Engineer: The target is the polymerase beta nucleotidyltransferase domain-containing protein from Clostridium.

Target sequence: MKLADEKKQIMSKLKSEEVNNLLERYGISSMLTFGSFNNDDFTQESDIDIAVIGIEKIPLDRILDLELFLERTLGKEIDVIDLRSRELTIFLKINVLNEGKIIYSNDNNIILEKYKEEVDIIYRENENFFWFRRRDVLS

Starting minibinder: SPEEFERNVAQTVSQVRDFIENAPLTDAQRAELQSKLAEAVQVFVERTDFHRLMRLLFELMQMVREIKN

Modelled complex:
């Protein structure tokens, strides 16, 4: 199977009704792919990186269940992250929000867009902190 | 908070440094990681370019993630 055909088949399975029903049951309002799956660096040995978000932080057992379900369905290693996880750095959040491809939403991405606004505020605060430190060092 | 920002940068730098030291890397992987990490640290310490810093830290984390896979 050609790599381009494999990516199309993977995308079709990720967008299946079965996956959509699971995402809704787990309180997920949007799902994105990111990392190498979205670009020319993807290979047959590559993991598939997925980000999810809901109104609230998604319980870890649901994240792990989703990973296992997708791994069985796709026959590939799947890494799922919850954008609301406190363990994620701001740098990963920004990358996923800027480079991620939305493949599922049950709310027209309302929650995701609100989250983007929250992250943008944090980014601007970090930029201010960066420049405040420069001023202190130079003066 | 400014302390949280500096802590996030320090944590990322430390994680990448530990990965470079402990992971089974090719010479090319090691060289690229070391070069990008050195630039990120220099940009952060000198406070020359916030957007460059953010891009370097992101690229470092993505490289580590891709190599682990």
């Amino acid at each position: 199977m050609k790599l381009a055909d494999e990516k199309k088949q993977i995308m079709s399975k990720l967008k299946s009704e079965e996956v959509n029903n699971l995402l809704e049951r787990y309180g997920i309002s949007s799902m994105l792919t990111f990392g190498s799956f979205n670009n020319d660096d993807f290979t047959q040995e590559s993991d598939i990186d997925i980000a999810v978000i809901g109104i609230e932080k998604i319980p870890l057992d649901r994240i792990l269940d989703l990973e296992l379900f997708l791994e069985r369905t796709l026959g590939k290693e799947i890494d799922v992250i919850d954008l609301r996880s406190r363990e994620l750095t701001i740098f990963l959040k920004i990358n996923v929000l800027n480079e991620g491809k939305i493949i599922y939403s049950n709310d027209n991405n309302i929650i995701l867009e609100k989250y983007k606004e929250e992250v943008d505020i944090i980014y601007r605060e970090n930029e201010n902190f960066f420049w405040f430190r420069r001023r202190d060092v130079l003066s | 908070s400014p302390e949280e920002f500096e802590r996030n940068v320090a944590q990322t730098v430390s994680q990448v440094r530990d990965f470079i030291e402990n992971a089974p890397l090719t010479d090319a992987q090691r060289a690229e990681l070391q070069s990008k990490l050195a630039e990120a640290v220099q940009v952060f310490v000198e406070r020359t370019d916030f957007h460059r810093l953010m891009r370097l830290l992101f690229e470092l984390m993505q490289m580590v993630r891709e190599i682990k896979n």

Analyst: All structures and changes in binding discussed here are predictions, not measurements.

Engineer: Would Asn8Asp, in the binder's first helix, count as an affinity-maturing substitution?

Analyst: No, it erodes predicted affinity. Asn8 only grazes target Ile90 and Phe91, and the aspartate variant cannot be placed reliably. A negative charge may be unwelcome beside those nonpolar residues. The starting design remains the current lead.

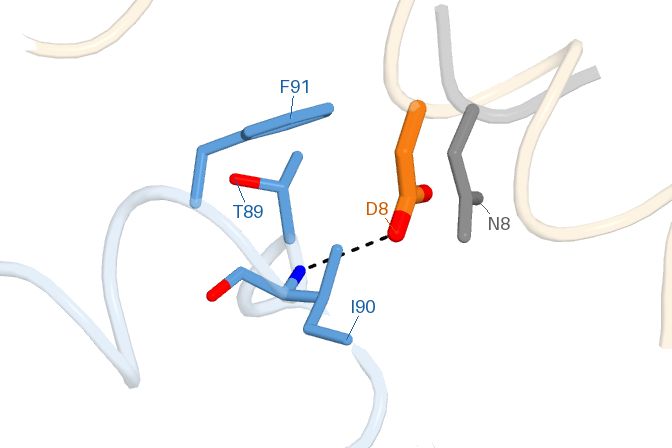
Asn8Asp near target Thr89, Ile90 and Phe91, with the old side chain gray, the new one orange and target residues blue. In every panel, a dashed line is a polar contact in that particular model; the discussion ignores those that don't recur across predictions.

Engineer: What does Arg65Tyr, in the third helix, do to affinity?

Analyst: It is predicted to reduce it sharply. Arg65 rests against target Phe34 and forms salt bridges with Asp49 and Asp79. The tyrosine variant has no dependable binding mode, plausibly because it removes a positive charge from this acidic patch with nothing to compensate.

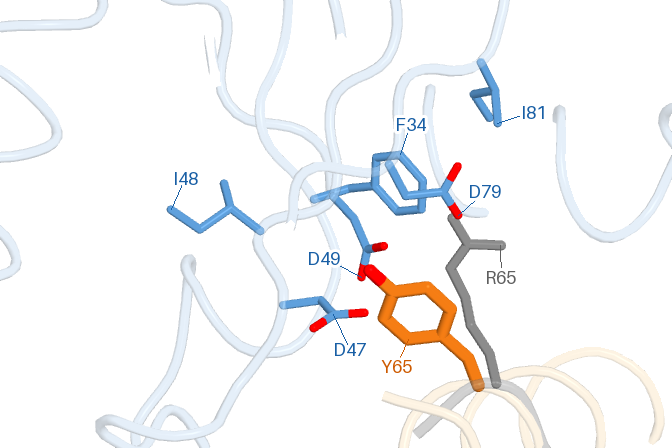
Arg65Tyr overlaid on the earlier pose, near target Phe34, Asp49 and Asp79.

Engineer: Verdict on Thr48Leu, in the loop before the third helix?

Analyst: Strongly detrimental to predicted binding. Thr48 makes only glancing contact with target Phe130, Trp131 and Arg134, and the variant's placement is uncertain. Such light contacts don't explain so large a loss.

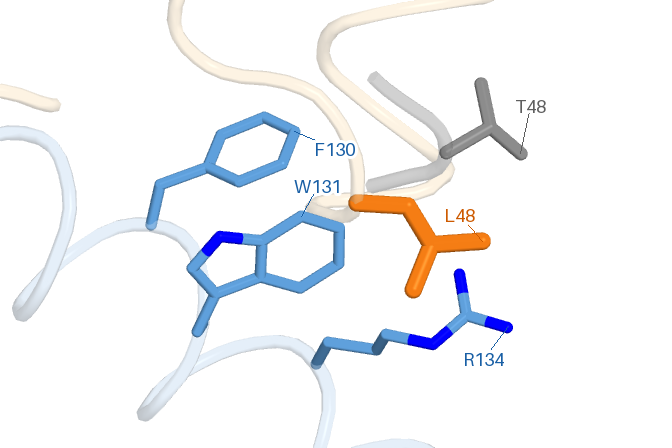
Thr48Leu overlaid on the earlier pose, near target Phe130, Trp131 and Arg134.

Engineer: Consider Arg65Tyr together with its neighbor Glu66Arg. Does the pair raise, lower or preserve binding?

Analyst: It raises predicted binding and becomes the current lead. Tyr65 gives up the salt bridges but lies against target Phe34, Asp49 and Leu92. Arg66 meets target Asn39, whereas Glu66 only brushed Ser36. Binder Asn8 and Gln11 also settle against target Thr89, and Asn8 hydrogen-bonds to the backbone of target Ile90. Since Tyr65 alone fares badly, Glu66Arg makes the difference, perhaps by restoring positive charge near the acidic patch.

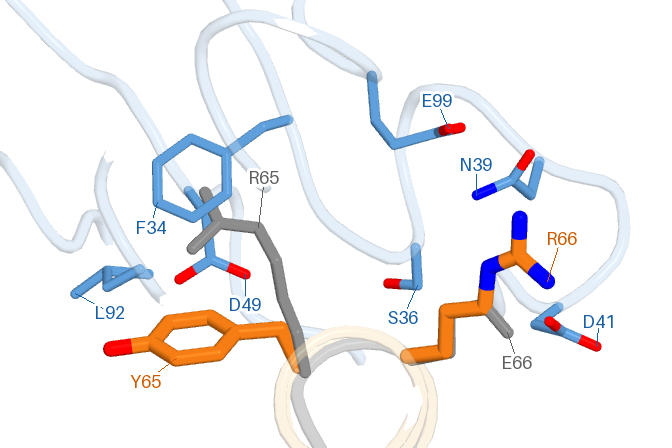
Arg65Tyr and Glu66Arg near target Phe34, Asn39, Asp49 and Leu92, with the old binder overlaid on the new pose.

Engineer: Is Gln62Gly, also in the third helix, likely to gain or lose affinity?

Analyst: It is predicted to gain a great deal, and it joins the current lead. Gln62 touches and hydrogen-bonds to target Glu99, while glycine scarcely reaches Asn95. Binder Thr12 gains a hydrogen bond to target Thr89. Binder Phe58 leaves target Asn98 for contact with Phe91 and a backbone hydrogen bond to Asn95. The binder may be seating differently, though the contacts at position 62 don't explain the gain.

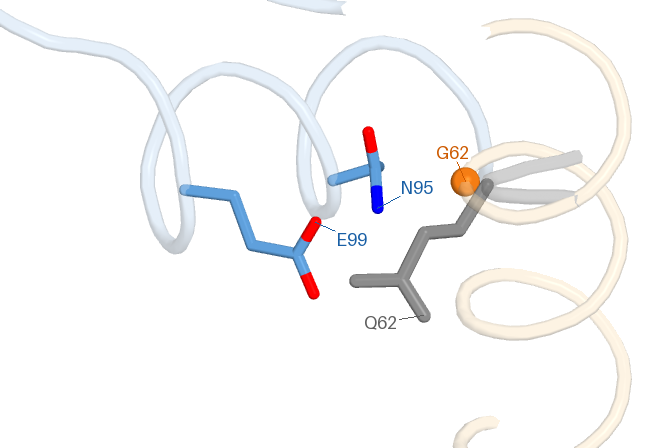
Gln62Gly beside target Asn95 and Glu99.

Engineer: Would Asp49Asn in the loop, with Met54Glu in the third helix, mature affinity?

Analyst: No, predicted affinity erodes severely. Asp49 skims target Phe130 and Trp131, while Met54 sits against target Phe91 and Tyr123. No reliable complex emerges for the variant. Burying a carboxylate between aromatic rings is a likely cost, but the trial doesn't separate the substitutions.

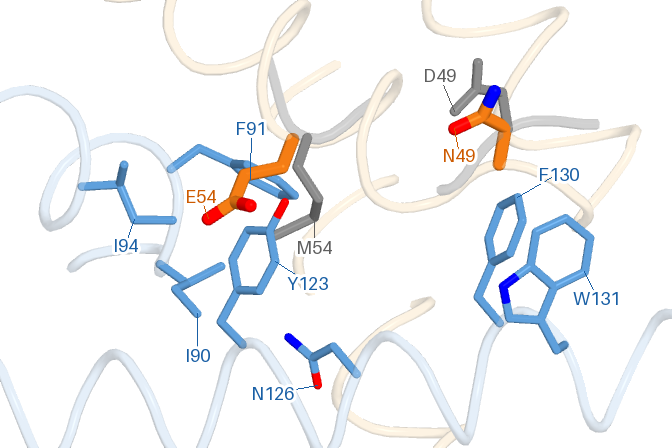
Met54Glu and Asp49Asn overlaid on the earlier pose, near target Phe91, Tyr123, Phe130 and Trp131.

Engineer: What does Phe5Glu, in the first helix, do to affinity?

Analyst: It greatly reduces computed affinity. Phe5 nestles against target Asn126, Phe129 and Phe130, and with glutamate the binder finds no convincing position. That largely aromatic surface probably needs a nonpolar partner.

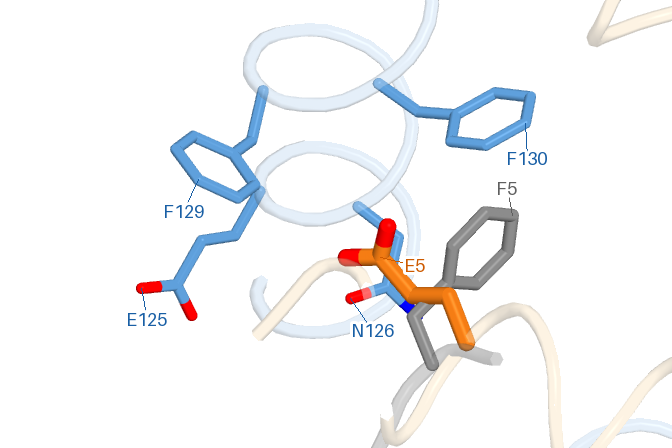
Phe5Glu beside target Glu125, Asn126, Phe129 and Phe130.

Engineer: Verdict on the loop pair Arg47Glu and Asp49Trp?

Analyst: Highly detrimental, by prediction. Arg47 lies along target Phe130, Arg133 and Arg134, with a backbone hydrogen bond to Arg134, while Asp49 is peripheral. Glutamate might be expected to relieve repulsion from target Arg133, yet the variant has no trustworthy pose. Lost arginine packing or tryptophan's bulk could be responsible.

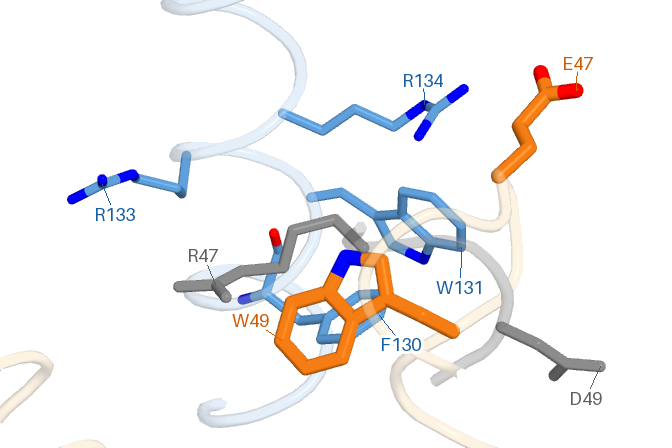
Arg47Glu and Asp49Trp overlaid on the earlier pose, near target Phe130, Trp131, Arg133 and Arg134.

Engineer: Consider Leu57Val with Gly62Pro, both in the third helix. Do they raise, lower or preserve binding?

Analyst: They lower modelled binding substantially. Val57 keeps leucine's contact with target Phe91, but Pro62 has no lasting partner. Binder Asn8 loses its hydrogen bond to target Ile90, and binder Thr12 loses target Thr89 and Phe91, although binder Phe5 and Asn8 now reach that ring. Proline may distort the helix, but valine could share the blame.

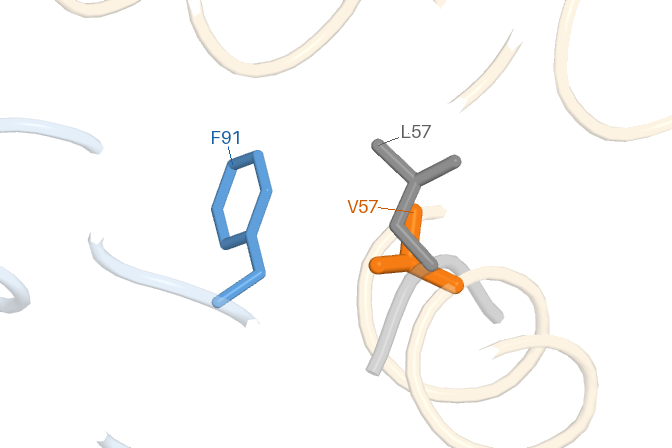
Leu57Val beside target Phe91.

Engineer: Is a variant with Asn8Ala and Arg47Lys likely to gain or lose affinity?

Analyst: Likely neither; predicted affinity holds, and the current lead stays. Ala8 keeps target Thr89 but loses the contact and hydrogen bond with Ile90. Lys47 reproduces arginine's packing and backbone hydrogen bond, as suits another long, positive side chain. Binder Met54 gains target Ile90, while binder Phe5 slips off target Phe129 and Phe130.

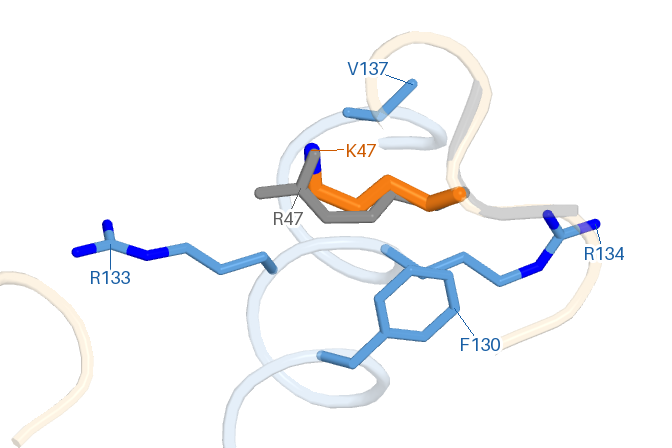
Arg47Lys beside target Phe130, Arg133 and Arg134.

Engineer: Would Phe50Ile with Met54Glu, both in the third helix, be affinity-maturing?

Analyst: No, they erode predicted affinity heavily. Phe50 spans target Tyr123, Asn126, Glu127, Phe130 and Trp131, and Met54 bridges target Phe91 and Tyr123. The variant cannot be positioned with confidence. Both trials containing Glu54 fare badly, which casts suspicion on that charge without isolating it.

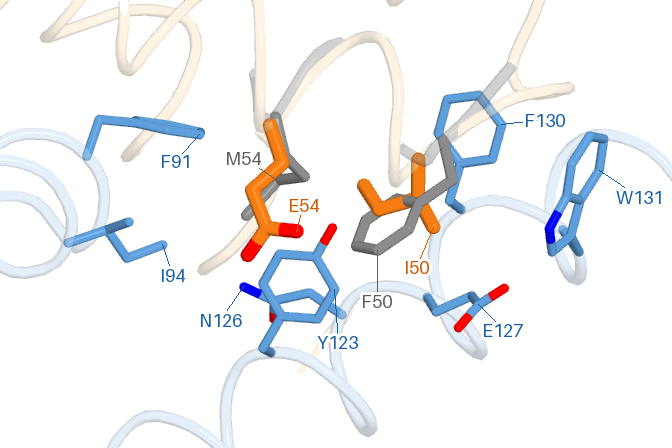
Met54Glu and Phe50Ile overlaid on the earlier pose, near target Phe91, Tyr123 and Phe130.

Engineer: What do Leu57Phe and Phe58Val, midway along that helix, do to affinity?

Analyst: They raise predicted affinity, and both enter the current lead. Phe57 meets target Phe91, as leucine did. Val58 retains target Phe91 and Ile94, and touches Asn95 in place of the backbone hydrogen bond. Binder Phe5 shifts from target Phe130 to Phe91, while binder Thr12 loses its hydrogen bond to target Thr89. Redistributing nonpolar bulk may improve the fit around Phe91.

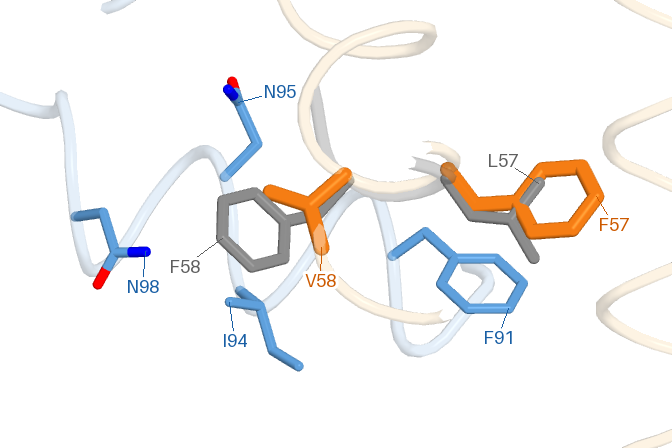
Leu57Phe and Phe58Val beside target Phe91, Ile94 and Asn95.

Engineer: Verdict on Asn69Ile, at the binder's C-terminus?

Analyst: Neutral for predicted binding, so it isn't kept. Asn69 hovers at the edge of target Glu45, Ser46 and Asp47, and isoleucine leans on Ser46. This polar loop presumably offers little reward for a hydrophobic side chain.

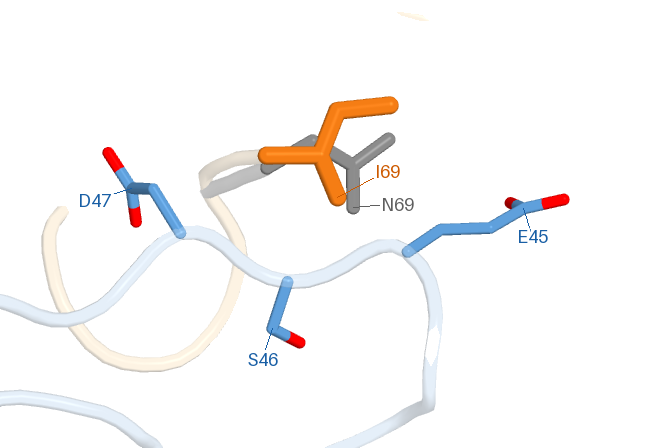
Asn69Ile beside target Glu45, Ser46 and Asp47.

Engineer: Consider Pro2Glu, early in the first helix, with the reversal Phe57Leu. Is binding raised, lowered or preserved?

Analyst: Preserved in the prediction, leaving the current lead unchanged. Position 2 still contacts target Phe129, and position 57 still contacts target Phe91. Binder Glu4 gains a salt bridge to target Arg86, and binder Phe5 and Thr12 recover their earlier partners. Phe57 thus looks dispensable alongside Val58, unless Glu2 masks a loss.

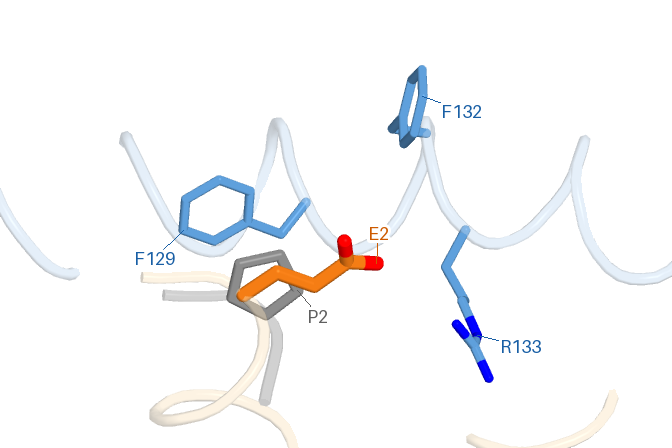
Pro2Glu beside target Phe129, Phe132 and Arg133.

Engineer: Is Val9Leu in the first helix, combined with Phe50Glu, likely to gain or lose affinity?

Analyst: It is expected to lose a lot. Leu9 touches target Phe91 just as valine does, but Glu50 holds none of phenylalanine's contacts with target Tyr123, Asn126, Glu127 and Phe130. Binder Arg47 also loses target Phe130. Replacing a ring with an acid near target Glu127 seems the likelier cause, though it isn't tested alone.

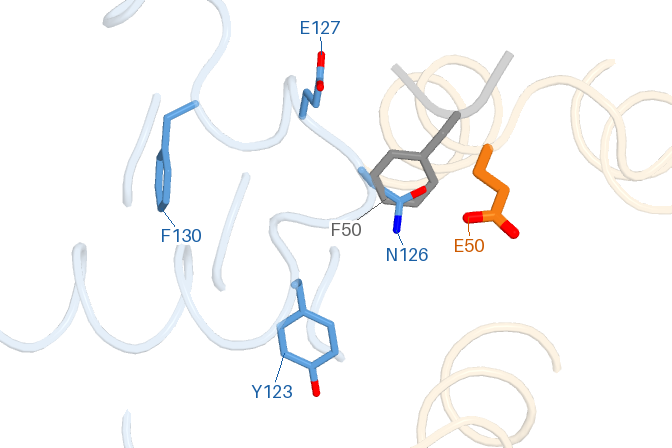
Phe50Glu beside target Tyr123, Asn126, Glu127 and Phe130.

Engineer: Would Gly62Gln, restoring the original residue, mature affinity?

Analyst: No, predicted affinity stays flat, and Gly62 remains. Glutamine trades a faint contact with target Asn95 for its old hydrogen bond to Glu99. Binder Arg66 gains a salt bridge to that same glutamate, while binder Glu6 loses one to target Arg133. Glycine's earlier advantage may depend on its surroundings, since positions 57 and 58 now differ.

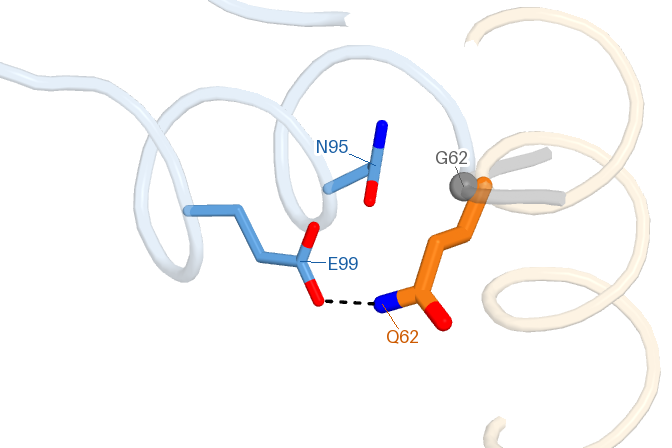
Gly62Gln beside target Asn95 and Glu99.

Engineer: What do Ser1Ile, at the N-terminus, and Glu46Gln, in the second helix, do to affinity?

Analyst: They leave computed affinity about where it is, and neither is kept. Ser1 brushes target Asn126 and Phe129, and isoleucine brushes only Asn126. Neither residue at position 46 engages the target consistently, so there is probably little to gain or lose.

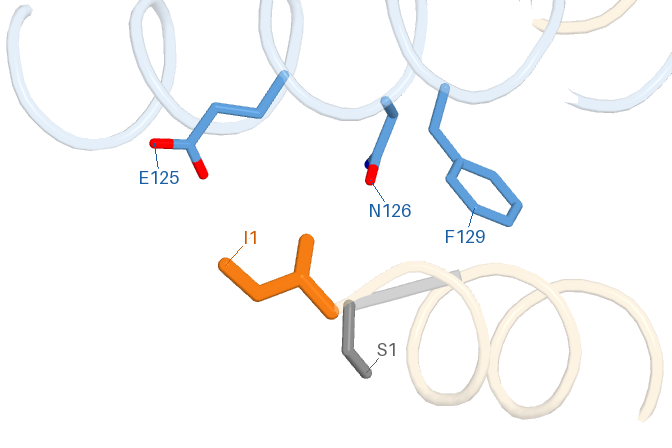
Ser1Ile near target Glu125, Asn126 and Phe129.

Engineer: Verdict on Glu46Tyr with His51Glu, the latter in the third helix?

Analyst: Predicted to be neutral, so the current lead stands. Tyr46 just reaches target Arg134, and Glu51 gives up histidine's hydrogen bond to target Tyr123. Binder Phe50 adds target Trp131, and binder Phe5 moves from target Phe91 to Phe130. The hydrogen bond appears either minor or offset by these shifts.

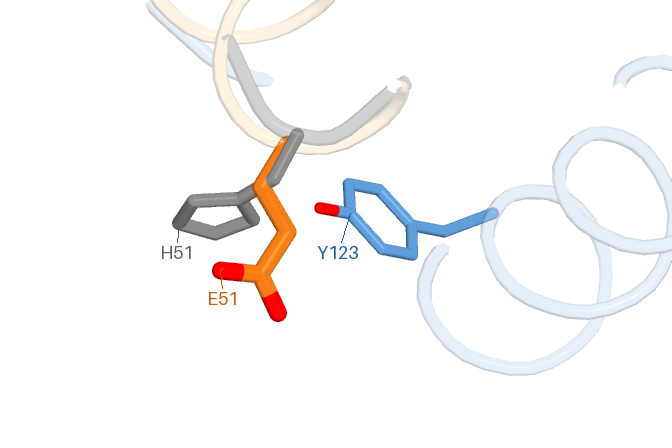
His51Glu beside target Tyr123.

Engineer: Which design is best overall?

Analyst: The one carrying Leu57Phe, Phe58Val, Gln62Gly, Arg65Tyr and Glu66Arg. Its predicted binding is far better than the starting design's, and its interface is modelled with confidence.

Final sequence: SPEEFERNVAQTVSQVRDFIENAPLTDAQRAELQSKLAEAVQVFVERTDFHRLMRLFVELMGMVYRIKN

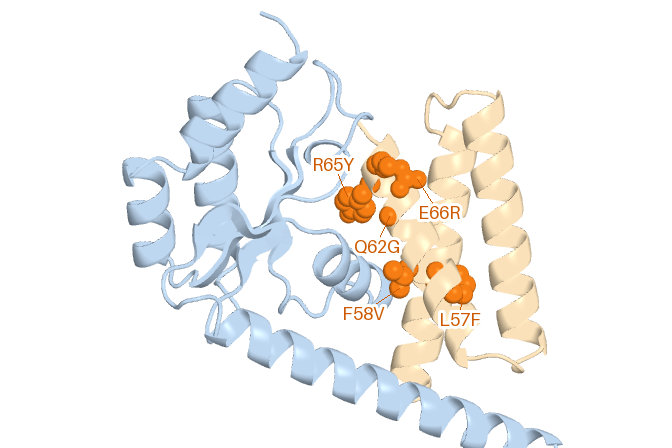
The whole final complex, with the target pale blue, the binder pale orange and side chains that differ from the start as orange spheres.

Engineer: What does this target want from a binder?

Analyst: The predictions favor nonpolar cover for its aromatic residues. Binder Phe5, Val9, Met54, Phe57, Val58 and Met61 surround target Phe91, with leucine apparently also acceptable at 57, while binder Phe50 covers target Tyr123 and Phe130. A long, positive side chain suits position 47, and either glycine or glutamine serves at 62 in the final setting.

They also favor positive charge near the binder's C-terminus. In the final complex, Arg66 pairs with target Asp41, and binder Lys68 with target Asp47, Asp49 and Asp79. Tyrosine at 65 is favored only with Arg66 beside it.

They argue against acids at binder positions 5 and 8 and leucine at 48. On the less certain evidence of paired substitutions, they also disfavor glutamate at 50 or 54, proline at 62, and Glu47 with Trp49. The changes tried at the chain's tips and at positions 46 and 51 make little predicted difference.